# Shaping a minibinder against a tick salivary protein

A phenylalanine on a target helix, with a proline, a cysteine and leucines nearby, offers a binder a greasy place to land. The target is a putative salivary secreted protein from Ixodes ticks, and the binder is a helical miniprotein of 81 residues.

Target sequence: MLASLVLLTFAETTFGEVLSPITTVRFQVEKPPFYINDNASDYQNMTDLIETGGKQYIYYRSYQKDPLFGNDRICPYLMRRQEKTVQPLRLIMGYLRPNGSELRFRRNAEYQMSENYTVANMLWIQGGTRHNTTRRYTLVFTDNSTCSVVRSDLHNGCEIWVPKSALSLGPSPCCNFLYQLLCGKQQYQMYNASCPTDEMLTPLSSSEESSSEDGSEDDASEKEI

Starting binder: MKFKKDVEKELEKLEKFPDNELKFVFNILWELFRKKFPKSSNKKRRKEYKEYSKKLDDPDFNPKEEIFRIIYFLEILLKLE

A model of the two together, with the target as the first chain:
């Protein structure tokens, strides 16, 4: 009995840094995170959120830069393309350029389900041509009206999503609590009152959504050669 | 895993949470507690787990009090490390 307990304890503490990558991979494969369980599934339907929840603004997140949304550009959002069912699933996404104009683009996406789960709780977004633009979101909690708490595979971070209809209310106390429980107090506010509303949507052309228009500063370095 | 002072302050706002959200919060805190201490051979803890698991469907269930109880158990167990 003592030898078995001591072995298990020393294995975790003695080989922590050596076994961390292997242990992390095996843990993710064999057991889902604690917030993924049968009693939580009614709050975690990503398919329902995206199909019926309308335009979702990334209100704040635990990390400053997201290459998928132009790094530190403000007013990032995503929504389902509303036209007929199209295979594969396509999203309309956007953010503000440095000059204040909206950049919009499309991405193929897929609903995914955690291992042995009963609901499609994840959204996978196919990356563009730039590095680190593939994204997987896991829905931790949604009230289907005010806000959602989302895990991002970018930095193992957190985001609060707020639908357009609830922007004036902002995130609920429950969303704020869950975010702090999972990712702490660091918040980079990406939505603010200067973000444009949707009453003046520009028609989207299928050939206009290039990830290269995200406002990179790399052209300055080429000029010096 | 650590509960910061600010989390305790947010819990003081529990009266603003609808019951379904309190039950969700109770569920995730309980699962976090279970994962922190998965190998307890203590019969009392296993009995308490079964009792907590049944409480989600109890019409007399008070999520606010049970959330405070789970936080109290987590603090005690973390000190025993």
């Amino acid at each position: 009995m003592l030898a078995s307990l001591v072995l298990l304890t020393f294995a975790e503490t003695t080989f922590g840094e050596v076994l961390s990558p292997i242990t992390t991979v095996r843990f993710q494969v064999e057991k889902p995170p604690f917030y993924i369980n049968d009693n939580a599934s009614d709050y975690q339907n990503m398919t329902d959120l995206i199909e019926t929840g309308g335009k979702q603004y990334i209100y704040y997140r635990s990390y400053q830069k997201d290459p998928l949304f132009g790094n530190d550009r403000i007013c990032p959002y995503l929504m389902r393309r509303q036209e007929k069912t199209v295979q594969p699933l396509r999203l309309i996404m956007g953010y503000l350029r440095p000059n204040g104009s909206e950049l919009r683009f499309r991405r193929n996406a897929e609903y995914q389900m955690s291992e042995n789960y009963t609901v499609a709780n994840m959204l996978w977004i196919q990356g563009g041509t730039r590095h680190n633009t593939t994204r997987r979101y896991t829905l931790v909690f949604t009230d289907n009206s005010t806000c959602s708490v989302v895990r991002s595979d970018l930095h193992n971070g957190c985001e609060i999503w707020v639908p357009k209809s609830a922007l004036s209310l902002g995130p609920s106390p429950c969303c704020n609590f869950l975010y702090q429980l999972l990712c702490g107090k660091q918040q980079y506010q990406m939505y603010n009152a200067s973000c444009p509303t949707d009453e003046m949507l520009t028609p989207l052309s299928s050939s206009e959504e290039s990830s290269s228009e995200d406002g990179s500063e790399d052209d300055a370095s080429e000029k010096e050669i | 895993m650590k509960f910061k002072k600010d989390v305790e302050k947010e819990l003081e706002k529990l009266e603003k949470f609808p019951d379904n959200e309190l039950k969700f919060v109770f569920n995730i805190l309980w699962e976090l507690f279970r994962k922190k201490f998965p190998k307890s051979s203590n019969k009392k803890r296993r009995k308490e787990y079964k009792e907590y698991s049944k409480k989600l469907d109890d019409p007399d269930f008070n999520p606010k009090e049970e959330i405070f109880r789970i936080i109290y158990f987590l603090e005690i167990l973390l000190k025993l490390e």

That phenylalanine is the target's F177. The binder's second helix lies against it and also reaches the target's F141, Y43 and F34. Each candidate mutates the template, meaning the best design so far. Every structure and binding effect here is computed, and none is measured.

## 1. L11→M and E21→K

Carrying L11→M and E21→K, the binder is predicted to hold the target far more weakly than the template does. Binder L11, in helix 1, has no steady contact. E21, in helix 2, packs against target F141 and C174, near the like-charged D143. Lysine might seem a natural partner for that aspartate, but no reliable pose emerges, so the template stays.

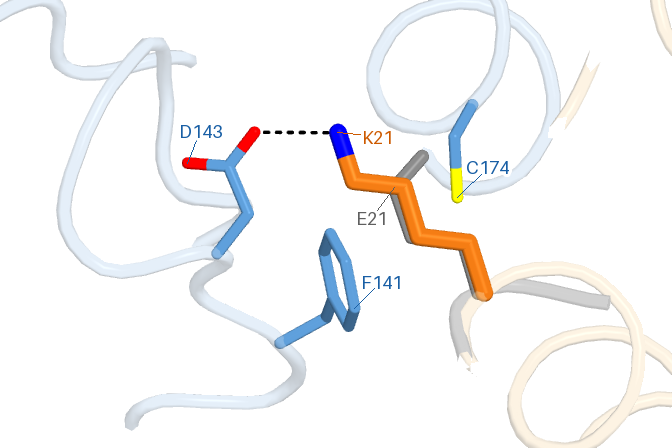
E21→K beside target F141, D143 and C174, with the old side chain gray, the new one orange and target residues blue. Throughout, dashed lines are the polar contacts of just the one model drawn; the description keeps to bonds found in a majority of the models.

## 2. F24→L and L56→T

With F24→L and L56→T installed, the binder is expected to be much inferior, and its placement becomes uncertain. F24, in helix 2, nestles among target A40, Y43, V140, F141 and L178, while L56 in helix 3 only grazes target N39. Leucine probably cannot fill the space the ring occupies, though both mutations may contribute.

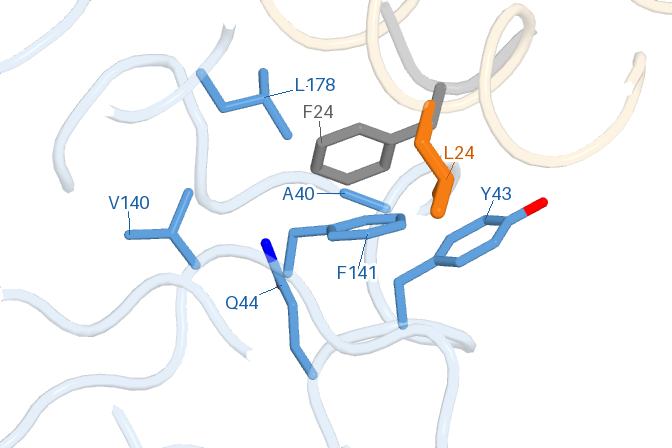
F24→L, laid onto the earlier pose, among target A40, Y43, V140, F141 and L178.

## 3. N20→Q and E31→S

For N20→Q and E31→S, both in helix 2, predicted binding is about unchanged. Position 20 keeps its hydrogen bond to target Y43, which uses the binder's backbone. In a shifted pose, serine trades E31's packing on target F34 and N37 for a hydrogen bond to the backbone of F34. The exchange may be roughly even, and the template is retained.

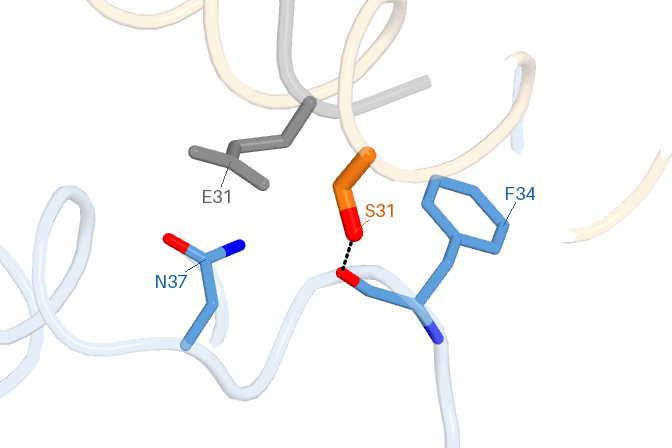
E31→S next to target F34 and N37.

## 4. F24→L and N27→L

Per the model, F24→L with N27→L sharply lowers affinity, leaving no dependable pose. In the template, N27 in helix 2 hydrogen-bonds to target N37 and rests on N39, and leucine has no polar group to make that bond. Still, F24→L has now failed with different partners, which suggests that its ring matters.

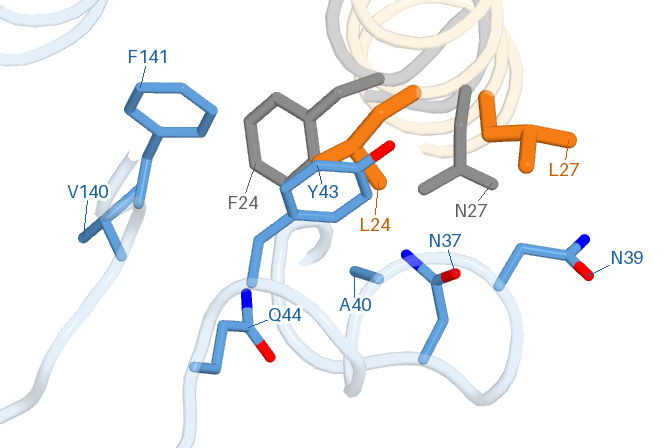
F24→L and N27→L, laid onto the earlier pose, near target N37, N39, Y43 and F141.

## 5. E21→D and I28→T

The candidate with E21→D and I28→T falls far short of the template in predicted binding and cannot be placed with confidence. Aspartate keeps the charge at 21 but offers less reach toward target F141 and C174. Threonine puts a hydroxyl where I28, in helix 2, packs on the target's aromatic F34 and Y35. Either could be costly.

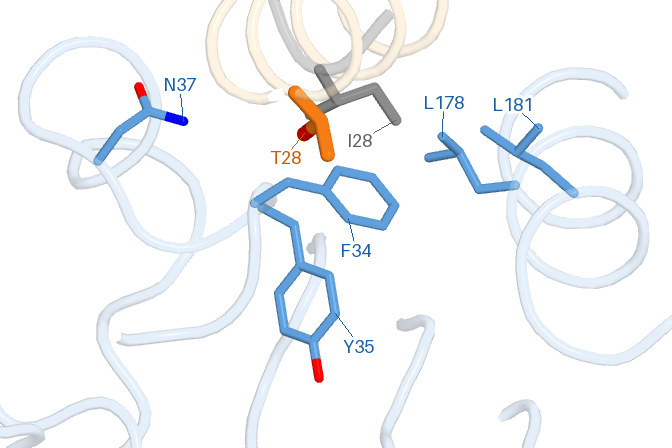
I28→T, laid onto the earlier pose, near target F34, Y35 and L181.

## 6. K2→L and I28→L

Carrying K2→L and I28→L, the binder forms a stronger predicted interaction and becomes the template. Position 2, in the N-terminal loop, has no steady contact before or after. L28 still packs on target F34 and Y35, but the pose shifts, and L74 in the binder's helix 4 now meets target F177. Leucine stays hydrophobic and suits a helix better than isoleucine, which may help, though neither mutation is tested alone.

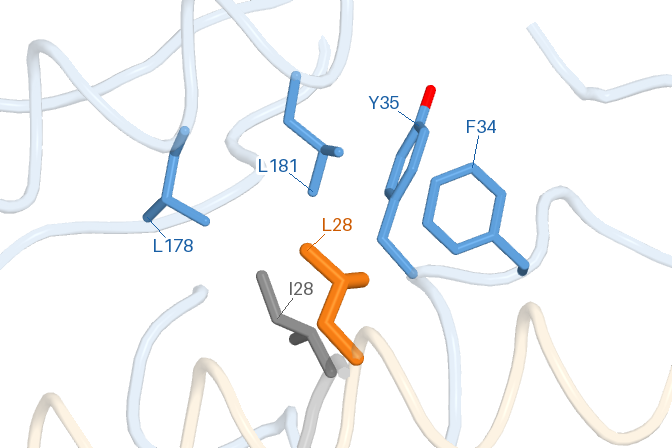
I28→L near target F34, Y35, L178 and L181.

## 7. F17→V and E21→T

With F17→V and E21→T installed, the binder is modelled as far inferior, without a convincing pose. F17, in the loop before helix 2, covers target P173, C174 and F177 in the starting design, and E21 also leans on C174. Shortening both side chains plausibly strips away packing on this patch.

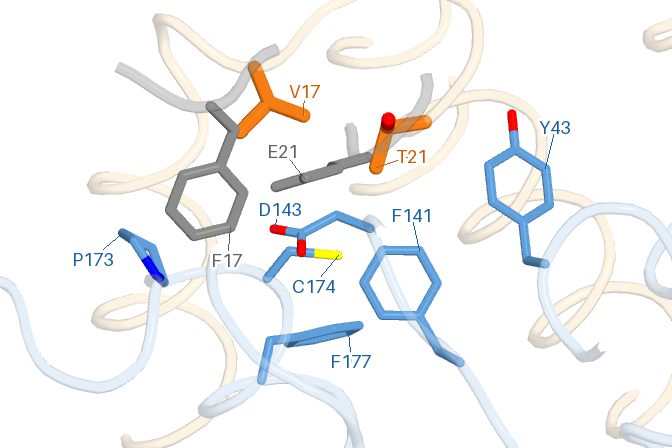
F17→V and E21→T near target F141, P173, C174 and F177.

## 8. L14→F and L32→K

For L14→F and L32→K, predicted binding improves, and both mutations enter the template. L14 in helix 1 has no steady contact, whereas the larger F14 reaches target F177. In helix 2, K32 packs on target F34 as leucine did, presumably through its hydrocarbon stem. The pose shifts, and binder F24 loses touch with target V140. The new aromatic pairing is a plausible source of the gain, but it is not isolated.

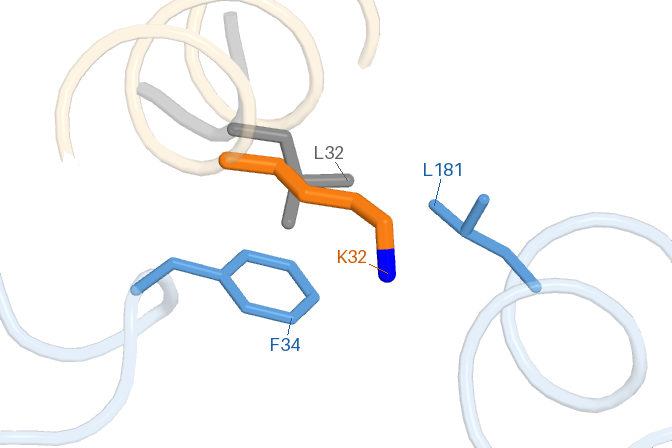
L32→K beside target F34 and L181.

## 9. L2→R and E21→K

The model suggests that L2→R with E21→K greatly lowers affinity, and it finds no trustworthy pose. Binder L2 has no steady contact to lose, so suspicion again falls on replacing E21 against target F141 and C174. A positive charge near target D143 brings no evident rescue.

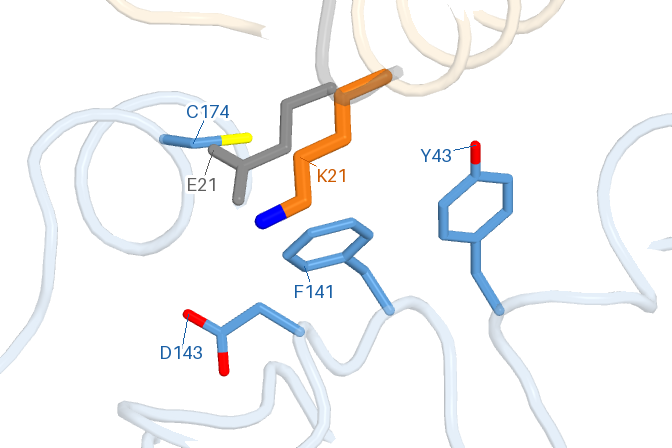
E21→K, laid onto the earlier pose, near target Y43, F141, D143 and C174.

## 10. M1→L and E21→Y

The binder bearing M1→L and E21→Y is predicted to underperform the template badly, with no settled pose. Its terminal M1 makes no steady contact, making position 21 the likelier cause. A ring might seem to suit target F141, but this spot appears to need something more particular than added bulk.

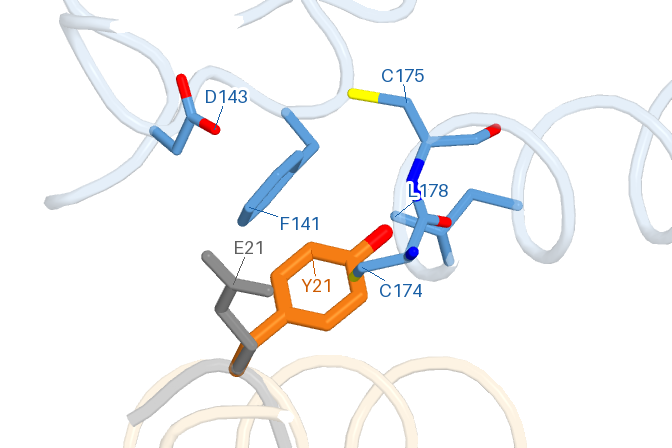
E21→Y, laid onto the earlier pose, near target F141, D143, C174 and L178.

## 11. N20→S and E31→D

Carrying N20→S and E31→D, the binder makes a far weaker predicted interaction. S20 keeps the backbone hydrogen bond to target Y43. The shorter D31 only brushes target F34 and N37, and as the pose shifts, binder K35 stops packing on F34. Aspartate provides neither glutamate's packing nor the hydrogen bond serine made, which may account for part of the loss.

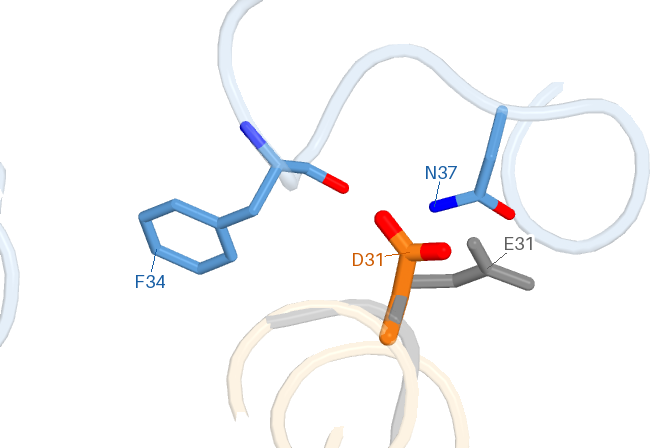
E31→D near target F34 and N37, with the old binder laid onto the new pose.

## 12. L2→I and N20→L

With L2→I and N20→L installed, the binder is expected to be much poorer. The pose moves, yet position 2 still lacks a steady contact and L20 retains the backbone hydrogen bond to target Y43. The contacts do not explain this drop.

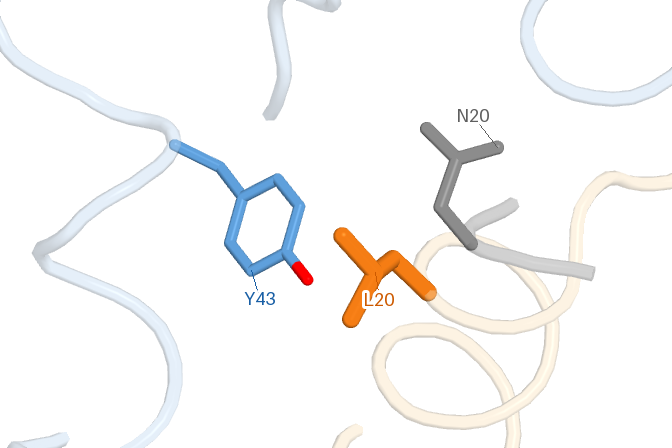
N20→L beside target Y43, with the old binder laid onto the new pose.

## 13. N20→Q and E21→P

For N20→Q and E21→P, predicted binding deteriorates steeply and the pose becomes unreliable. Q20, by target Y43, was tolerated in candidate 3, which points toward the proline. It removes the glutamate side chain that lies against target F141 and C174, and it also constrains the backbone.

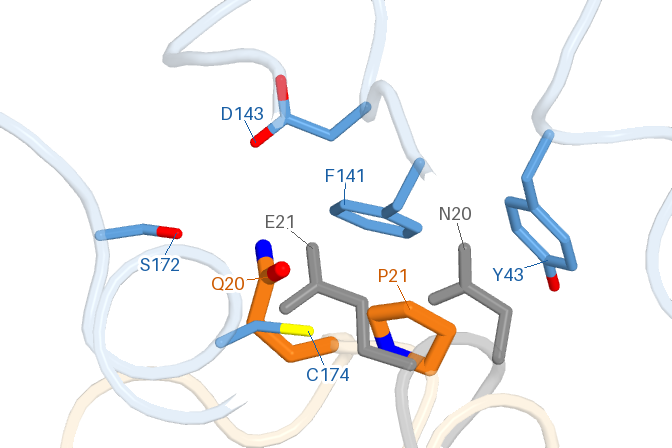
N20→Q and E21→P near target Y43, F141, D143 and C174.

## 14. F17→L and N27→Y

According to the model, F17→L with N27→Y cuts affinity heavily and yields no credible pose. Leucine removes the ring that rests on target P173 and C174 in this template. Tyrosine replaces the compact amide that bonds to target N37 and packs on N39. Either could spoil the fit.

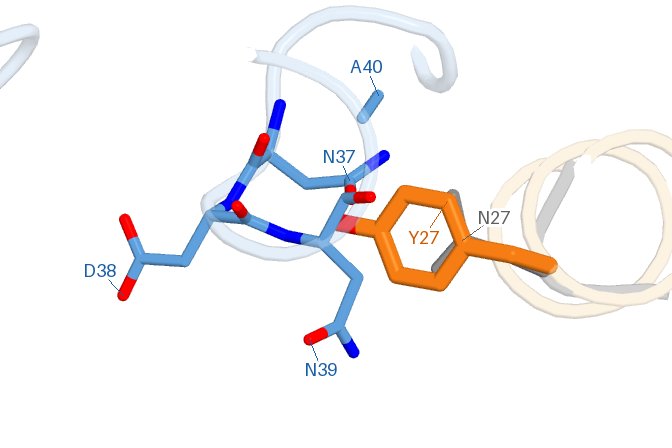
N27→Y, laid onto the earlier pose, near target N37, D38, N39 and A40.

## 15. K13→L and L80→F

The candidate with K13→L and L80→F outperforms the template in predicted binding and replaces it. Neither original residue has a steady contact. Now L13 in helix 1 packs on target F177, and F80 in helix 4 packs on target F10. The pose shifts, and binder L29 leaves target L181. Covering both rings with nonpolar side chains probably outweighs that loss.

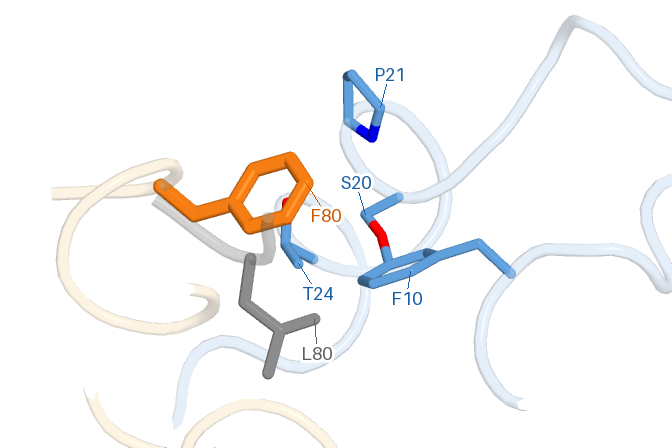
L80→F near target F10, S20, P21 and T24, with the old binder laid onto the new pose.

## 16. V25→T and I76→N

Carrying V25→T and I76→N, the binder has a much weaker predicted hold on the target. T25 in helix 2 still packs on target F177, but brings a hydroxyl to a greasy surface. In helix 4, N76 gives up isoleucine's contact with target F10. As the pose shifts, binder L74 loses target F177, although L29 regains target L181. Polar side chains seem ill suited to these contacts, and the template stands.

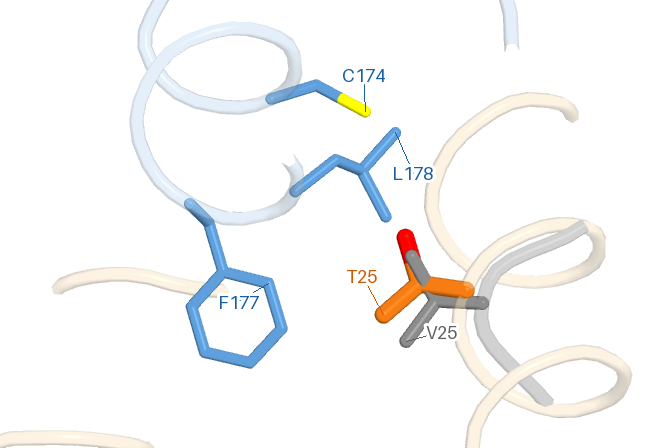
V25→T beside target C174, F177 and L178.

## The resulting design

The best design is candidate 15, which carries K2→L, K13→L, L14→F, I28→L, L32→K and L80→F. It is predicted to bind far better than the starting design, and its interface is modelled with confidence.

Final binder: MLFKKDVEKELELFEKFPDNELKFVFNLLWEKFRKKFPKSSNKKRRKEYKEYSKKLDDPDFNPKEEIFRIIYFLEILLKFE

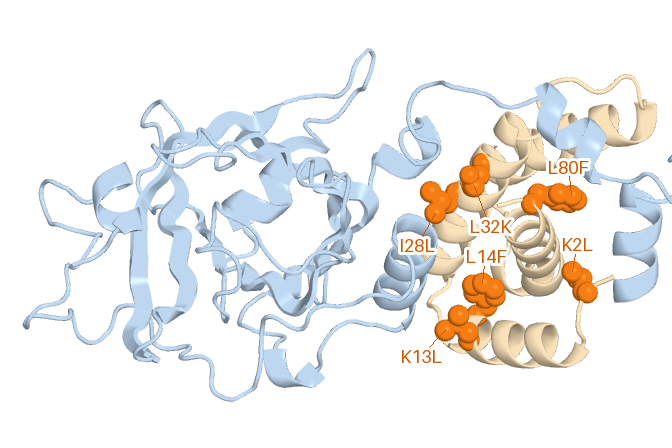
The final complex, with the target pale blue, the binder pale orange and side chains that differ from the start as orange spheres.

## What this target wants

The predictions favor broad nonpolar coverage of the target's aromatic residues. Binder L13, F14, F17, V25 and L74 gather around target F177, while I76 and F80 cover target F10. Aromatic rings are favored at binder position 17, over target P173 and C174, and at 24, among target A40, Y43, F141 and L178.

Around target F34, the favored arrangement is leucine at 28, with the long E31, K32 and K35 alongside and K35 hydrogen-bonding to the backbone of target P32. Binder N27 supplies an amide for target N37. Position 20 bonds to target Y43 through its backbone, yet only asparagine and glutamine appear there in designs that hold up.

The predictions also favor keeping binder E21 against target F141 and C174, despite the nearby D143. Every candidate with lysine, aspartate, threonine, tyrosine or proline there fares far worse. They likewise argue against shrinking F17 or F24, replacing N27 with a bulkier residue, placing aspartate at 31, or making 25, 28 or 76 polar. Because the mutations come in pairs, each of these single-position preferences remains an inference.